# Nanobody design against a RelE/ParE family toxin

The target was a type II toxin-antitoxin system RelE/ParE family toxin from Methanosarcinales.

Target sequence: MTYRVVTTPRFEKETKVLFKKDPVLFNRFKKAATSIRDNPECGKPLRNVLKGYRRVHVGHFVLIYEIDGDNNIITLVSFTHHDKAY

Starting nanobody, numbered sequentially along its chain: QVKLEESGGGLVQAGGSLRLSCAASGSTVSDLDVGWFRQAPGKEREFVADIRGKDGSTYYADSVKGRFTIYRDNYKNTVYLQMNSLKPEDTAVYYCNASDGDTFLAYWGQGTQVTVSS

Backbone model:
């Protein structure tokens, strides 16, 4: 089963400049996103108001995503610095 | 870099048909995962249909299976959504979306309105 990775407007807004300015971080993100696509349950599930979301750490950032197993879609929801993510 | 231009929306009676087009530039559509999402007023954007990867595997939301067909023309670098047996519930702005499988960068069109009258 091949998962399609899509992004939200929030994720796109948070990352557009950041990934241009920091190629090392962008490469770490690409590796994390590849791992999520290949093994969607690799991230830590979140609870309470964020139930249904999962997280992984990418450097000092938190990547929050969700899985739509029915359509084989992974949505990258946000990419926020650890200090501001919670 | 990658740009998507949607066309083909409009007003149509229930039971009618429309074909949406998503013409890509700046990348080859067969190197991308390309599909359609839609958003009705006051609702979240929802998945409609996708054509993924070099093998061209297709995926459809349950609500459109059997009525909508996604396909691509690699010569025209365009992805099409054929919409048959349209219902008022299909009324929405339809957005083309493309994702790069290597960089995970995503690209969205500006949307095309589809209005299905009863």
């Amino acid at each position: 089963m091949t998962y399609r990775v899509v992004t939200t407007p929030r994720f796109e807004k948070e990352t557009k400049v950041l990934f241009k300015k920091d190629p090392v971080l962008f490469n770490r993100f690409k590796k994390a996103a590849t791992s999520i696509r290949d093994n969607p349950e690799c991230g830590k599930p979140l609870r309470n108001v964020l139930k249904g979301y999962r997280r992984v750490h990418v450097g000092h950032f938190v990547l929050i995503y969700e899985i739509d197993g029915d359509n084989n879609i992974i949505t990258l929801v946000s990419f926020t610095h650890h200090d501001k993510a919670y | 870099q990658v740009k998507l231009e949607e066309s083909g929306g409009g007003l149509v009676q229930a039971g009618g048909s429309l074909r949406l087009s998503c013409a890509a530039s700046g990348s080859t559509v067969s190197d991308l995962d390309v599909g359609w999402f839609r958003q009705a007023p006051g609702k979240e954007r929802e998945f409609v249909a996708d054509i993924r990867g070099k093998d061209g595997s297709t995926y459809y939301a349950d609500s459109v299976k059997g009525r909508f067909t996604i396909y691509r023309d690699n010569y025209k670098n365009t992805v099409y959504l054929q919409m048959n047996s349209l219902k008022p519930e299909d009324t929405a702005v339809y957005y083309c979306n493309a994702s790069d499988g290597d960089t995970f960068l995503a690209y969205w069109g500006q949307g095309t309105q589809v209005t299905v009258s009863s």

All structures and effects here were computed rather than measured, each effect resting on how a structure prediction model scored the interface.

## N97A

The N97A variant scored far below the starting design, which remained the template for further swaps. In the binder's CDR3, Asn97 had hydrogen-bonded to target Arg4 through both backbone and side chain. Alanine lacks the amide for the side-chain bond, a likely cause, although the variant could not be placed reliably on the target.

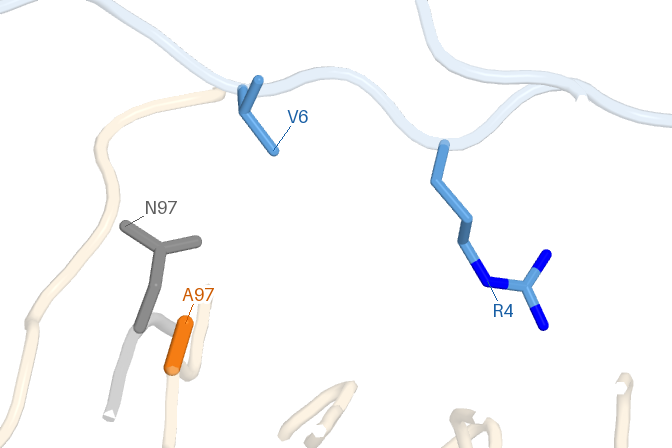
N97A beside target Arg4 and Val6, with the old side chain gray, the new one orange and the target's residues blue. The close-ups each come from a single predicted structure, whose polar contacts are dashed; a bond that most other predictions lack is treated as absent in the text.

## G35E and A98W

Together, G35E and A98W made the modelled interaction much weaker, and neither was kept. Binder Gly35 and Ala98 had only grazed target Arg4, and the variant's binding position was uncertain. An awkwardly placed charge or a crowded tryptophan could have been responsible, but the two were not separated.

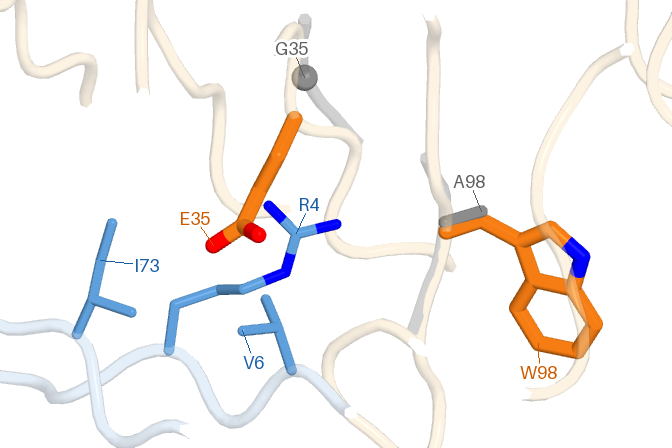
G35E and A98W laid onto the template's pose, near target Arg4, Val6 and Ile73.

## A106S

A106S came out ahead in the prediction and became the template. Alanine at this CDR3 position had simply rested against target Thr7, whereas serine hydrogen-bonded to the backbone and side chain of Thr7 and to target Glu12. A small hydroxyl group seemed well suited to this polar patch. Elsewhere, binder Glu44 gained a salt bridge with target Lys51, and binder Trp108 a hydrogen bond to the Thr7 backbone.

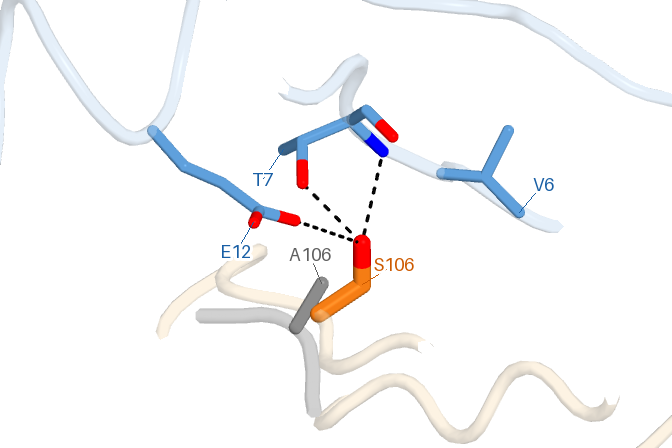
A106S with target Val6, Thr7 and Glu12.

## D33E

D33E scored about level with the template and was set aside. Either acid at this CDR1 position lay against target Arg4 and bonded to it through the binder's backbone, which may explain why length mattered little. The salt bridge to target Lys51 and the bonds from binder Arg52 to target Thr2 and Asn72 disappeared without evident cost.

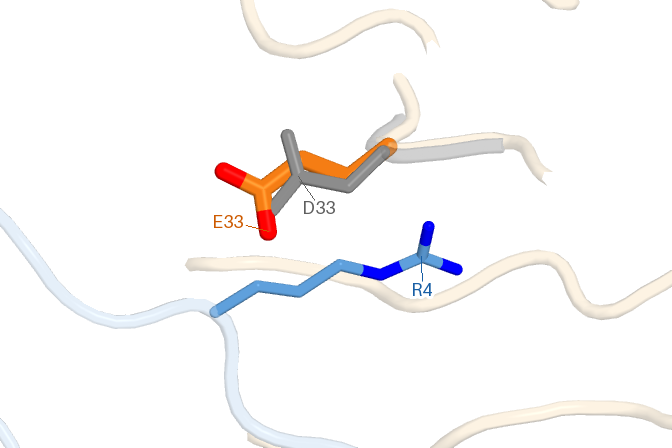
D33E next to target Arg4.

## V34T and L105R

The pair V34T and L105R was predicted to stabilize the complex, and both entered the template. Binder position 34 only brushed target Arg4 before and after. In CDR3, Leu105 had leaned on target Phe26, while Arg105 lay along target Glu12, formed a salt bridge with it and hydrogen-bonded to target Thr15. This charge pairing looked the likelier source of the gain, which came despite a lost bond from binder Arg52 to target Asn71.

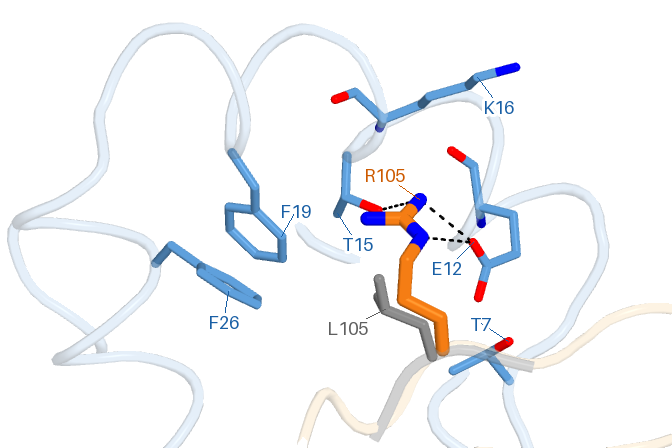
L105R among target residues including Glu12, Thr15 and Phe26.

## D50Q and R105D

The variant carrying D50Q and R105D was far inferior by the score and was dropped. Two salt bridges were at stake: binder Asp50 with target Arg4, and binder Arg105 with target Glu12. Glutamine removed the first charge and aspartate reversed the second, probably repelling Glu12. No dependable pose emerged, and either swap could have dominated.

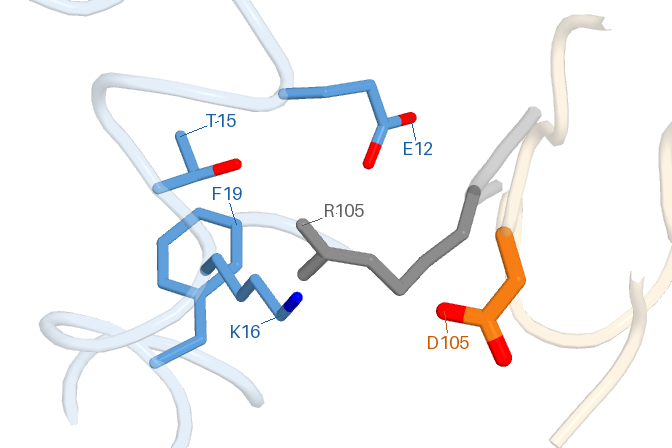
R105D with target Glu12, Thr15, Lys16 and Phe19.

## V29I

V29I left the modelled interaction essentially unchanged, so the template kept valine. Neither residue at this CDR1 position touched the target consistently, and the extra carbon apparently had nothing to engage.

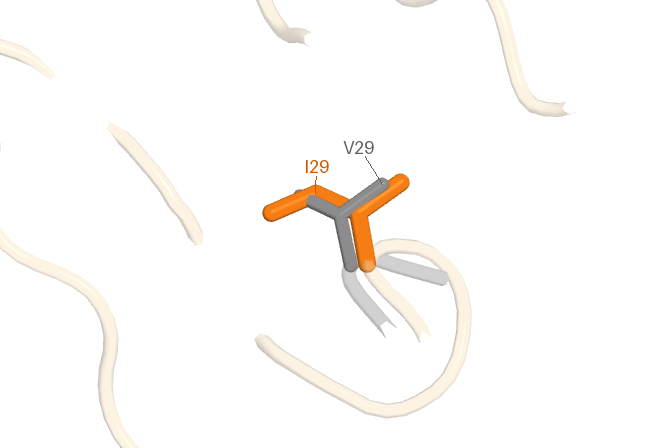
V29I, with no target residue near enough to draw.

## D33E and R52Y

Combining D33E with R52Y put the variant far behind in the prediction, and the template stood. Binder Glu33 preserved the contacts with target Arg4. In CDR2, Arg52 had packed against Arg4 and hydrogen-bonded to the backbone of target Thr2, but tyrosine made no lasting contact. Binder Asp50 gained packing against Arg4, while binder Trp108 came away from target Val6. Since D33E alone had been neutral earlier, R52Y was the probable cause.

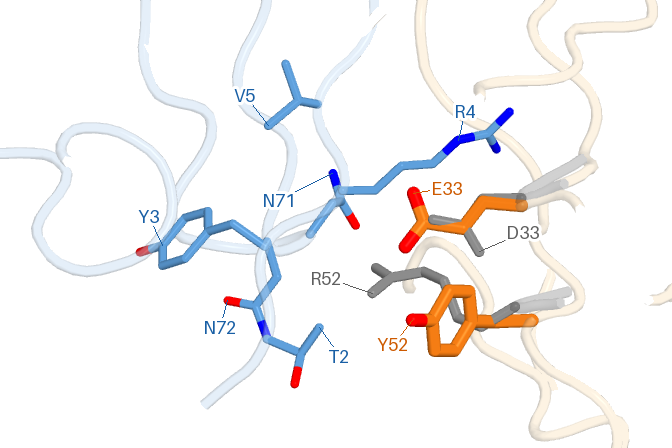
R52Y and D33E near target residues including Thr2, Arg4, Asn71 and Asn72.

## R52S

On its own, R52S scored below the template and was rejected. Serine lost the contacts with target Thr2 and Arg4, and binder Trp108 again left target Val6. With both a small and an aromatic replacement falling short, the position appeared to need arginine's long, flexible reach and its hydrogen-bond donors.

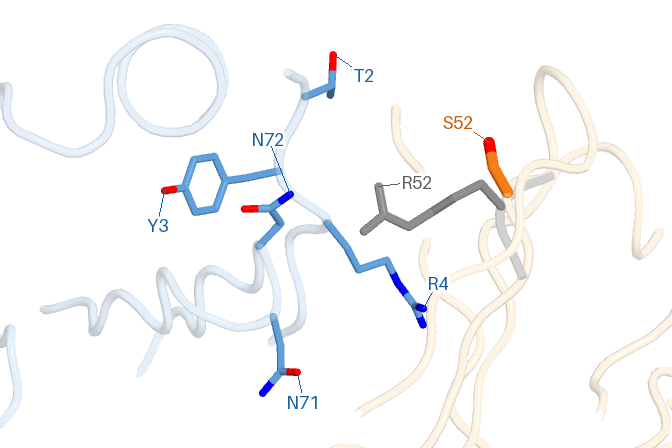
R52S with target Thr2, Tyr3, Arg4, Asn71 and Asn72.

## G35D and S106R

G35D with S106R was predicted to destabilize the complex severely, and both were discarded. Binder Gly35 had scarcely met target Arg4, whereas Ser106 had been hydrogen-bonded to target Thr7 and Glu12. Arginine may have been too large for serine's place, though this was also another poor variant with an acid at position 35. Without a trustworthy pose, both explanations stayed open.

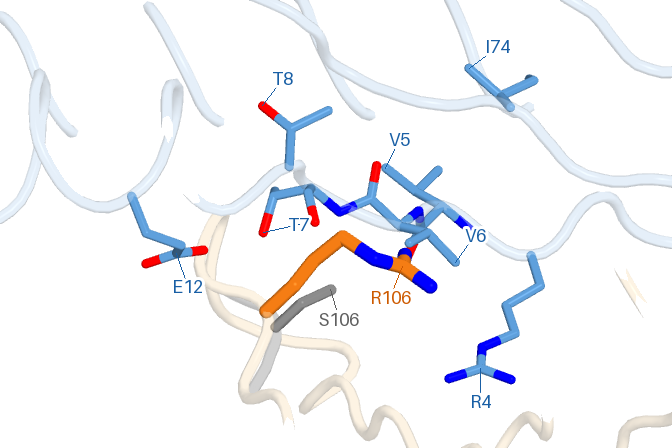
S106R laid onto the template's pose, near target residues including Val6, Thr7 and Glu12.

## T34D, R52H, D102Y and S106N

The modelled interaction became much weaker with T34D, R52H, D102Y and S106N, and none was retained. Binder Asp34 gained a backbone hydrogen bond to target Arg4, but His52 only skimmed target Thr2 and Arg4. Binder Tyr102, like the aspartate before it, hardly reached target Lys30. Binder Asn106 bonded to the backbone of target Val5 and Thr7 but gave up Glu12.

The binder also lost its Ser99 bond to Arg4, its Arg105 salt bridge to Glu12 and its Trp108 packing against target Val6. These losses plausibly outweighed the new bonds, though no single swap could be blamed.

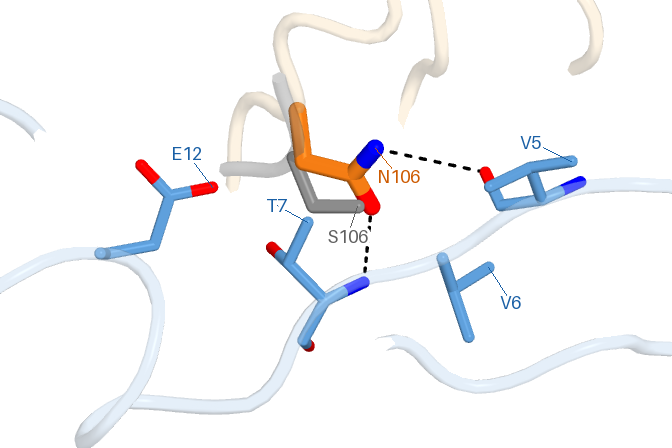
S106N with target Val5, Val6, Thr7 and Glu12.

## T34V

The reversion T34V was on a par with the template by the score, so threonine stayed. Both residues made only glancing contact with target Arg4, although binder Asp50 gained packing there. Because this variant still carried Arg105, it indicated that L105R had supplied the benefit of the earlier pair.

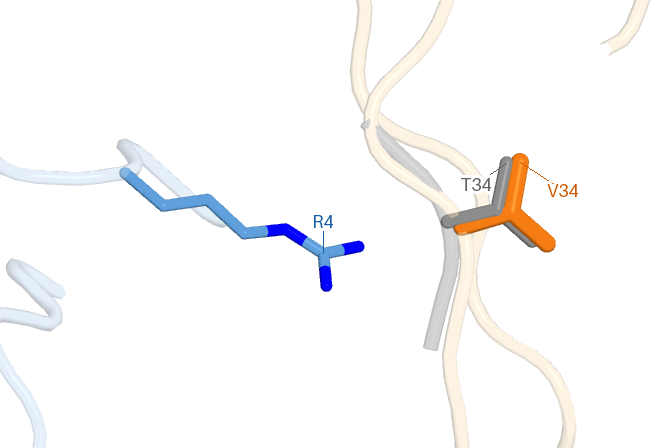
T34V beside target Arg4.

## S30G, D33E, T58L and G101A

A variant with S30G, D33E, T58L and G101A was superior by the score and became the template. Binder positions 30 and 58 had no consistent target contact before or after. Binder Glu33 kept the contacts with target Arg4, and Ala101 kept a backbone hydrogen bond to target Arg37.

Elsewhere, binder Phe37 gained packing against target Ile73 and binder Arg52 regained its bond to the target Asn71 backbone, while binder Tyr59 left target Met1. Alanine may have steadied CDR3, being less flexible than glycine, but contacts at the swapped positions did not explain the gain.

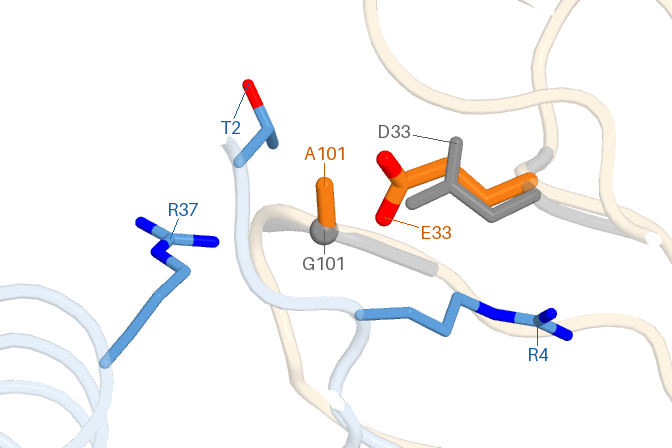
D33E and G101A with target Thr2, Arg4 and Arg37.

## E33D, D100K, A101G and D102S

The set E33D, D100K, A101G and D102S came out behind in the prediction and was not adopted. Contacts at binder positions 33 and 102 were unchanged, and Lys100, like Asp100, found no stable partner on the target. Binder Gly101 lost the bond to target Arg37, and binder Arg52 lost its bond to target Thr2. Glycine had made the Arg37 bond in earlier designs, so the loop's altered charge may have mattered alongside its flexibility.

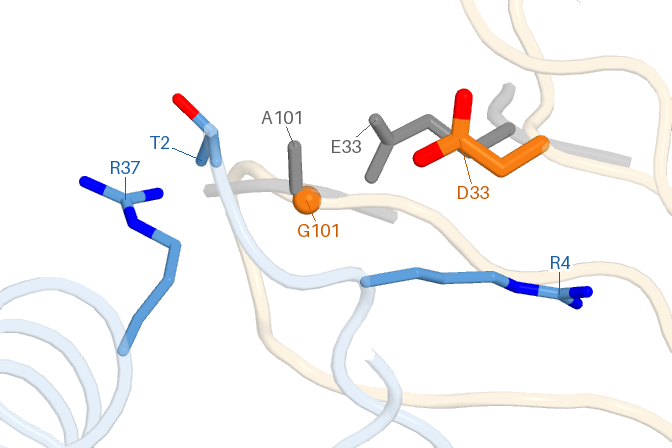
E33D and A101G with target Thr2, Arg4 and Arg37.

## D102Q

D102Q scored neither clearly above nor below the template, which kept aspartate. Both side chains at this CDR3 position merely brushed target Lys30, suggesting that the negative charge contributed little.

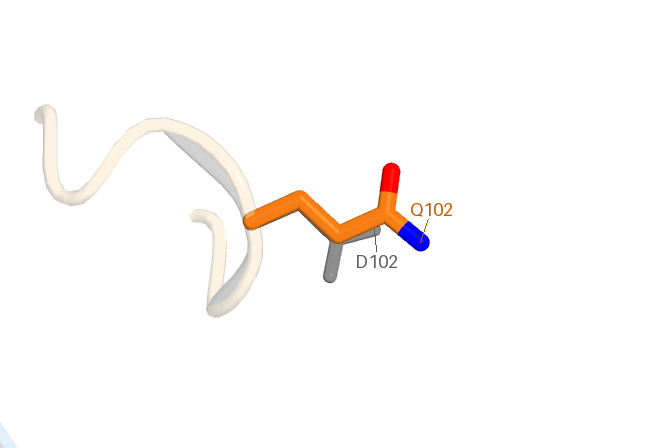
D102Q, with no target residue within drawing distance.

## G35Y

G35Y came out roughly even in the prediction and was not carried forward. Unlike glycine, tyrosine packed against target Arg4 and Val6, while binder Tyr59 and Trp108 picked up contacts with target Arg4 and Thr8, respectively. In exchange, binder Glu33 lost its hold on Arg4 and binder Phe37 left target Ile73. Gains and losses seemed to cancel, so bulk at position 35 was unlikely to explain the poor results of the variants with acids there.

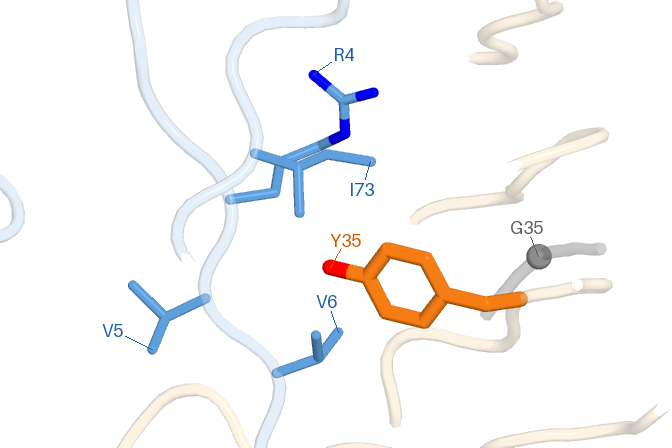
G35Y with target Arg4, Val5, Val6 and Ile73.

## The final design: S30G, D33E, V34T, T58L, G101A, L105R and A106S

The best design overall carried these seven swaps and scored far above the starting nanobody, with a confidently predicted interface.

Final sequence: QVKLEESGGGLVQAGGSLRLSCAASGSTVGDLETGWFRQAPGKEREFVADIRGKDGSLYYADSVKGRFTIYRDNYKNTVYLQMNSLKPEDTAVYYCNASDADTFRSYWGQGTQVTVSS

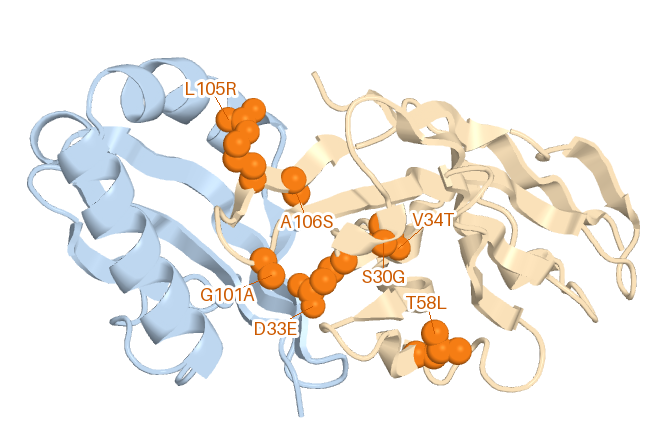
The final complex, with the target pale blue, the binder pale orange and side chains that differ from the start as orange spheres.

## What the predictions favored

The predictions favored a binder that surrounded target Arg4 with polar partners: an amide at position 97, a hydroxyl at 99, an acid at 50 and either acid at 33. Arginine was preferred at binder position 52, where it also reached the backbone of target Thr2, Asn71 and Asn72. The clearest gains lay around target Thr7 and Glu12, from a small hydrogen-bonding serine at binder position 106 and a positively charged arginine at 105.

Aromatic residues supplied much of the packing, although none was tested by a swap. Binder Phe104 lay against target Val5, Phe29, Lys30, Ala33, Thr34 and Arg37, while framework Phe37, Phe47 and Trp108 together covered target Val6, Pro9, Asn71 and Ile73.

The predictions argued against replacing binder Asn97 with alanine or giving up Arg52. On evidence from combined swaps only, they also disfavored acids at binder positions 35 and 105, loss of the charge at 50, and larger residues at 98 and 106. Conservative swaps at binder positions 29, 33, 34 and 102 made little predicted difference.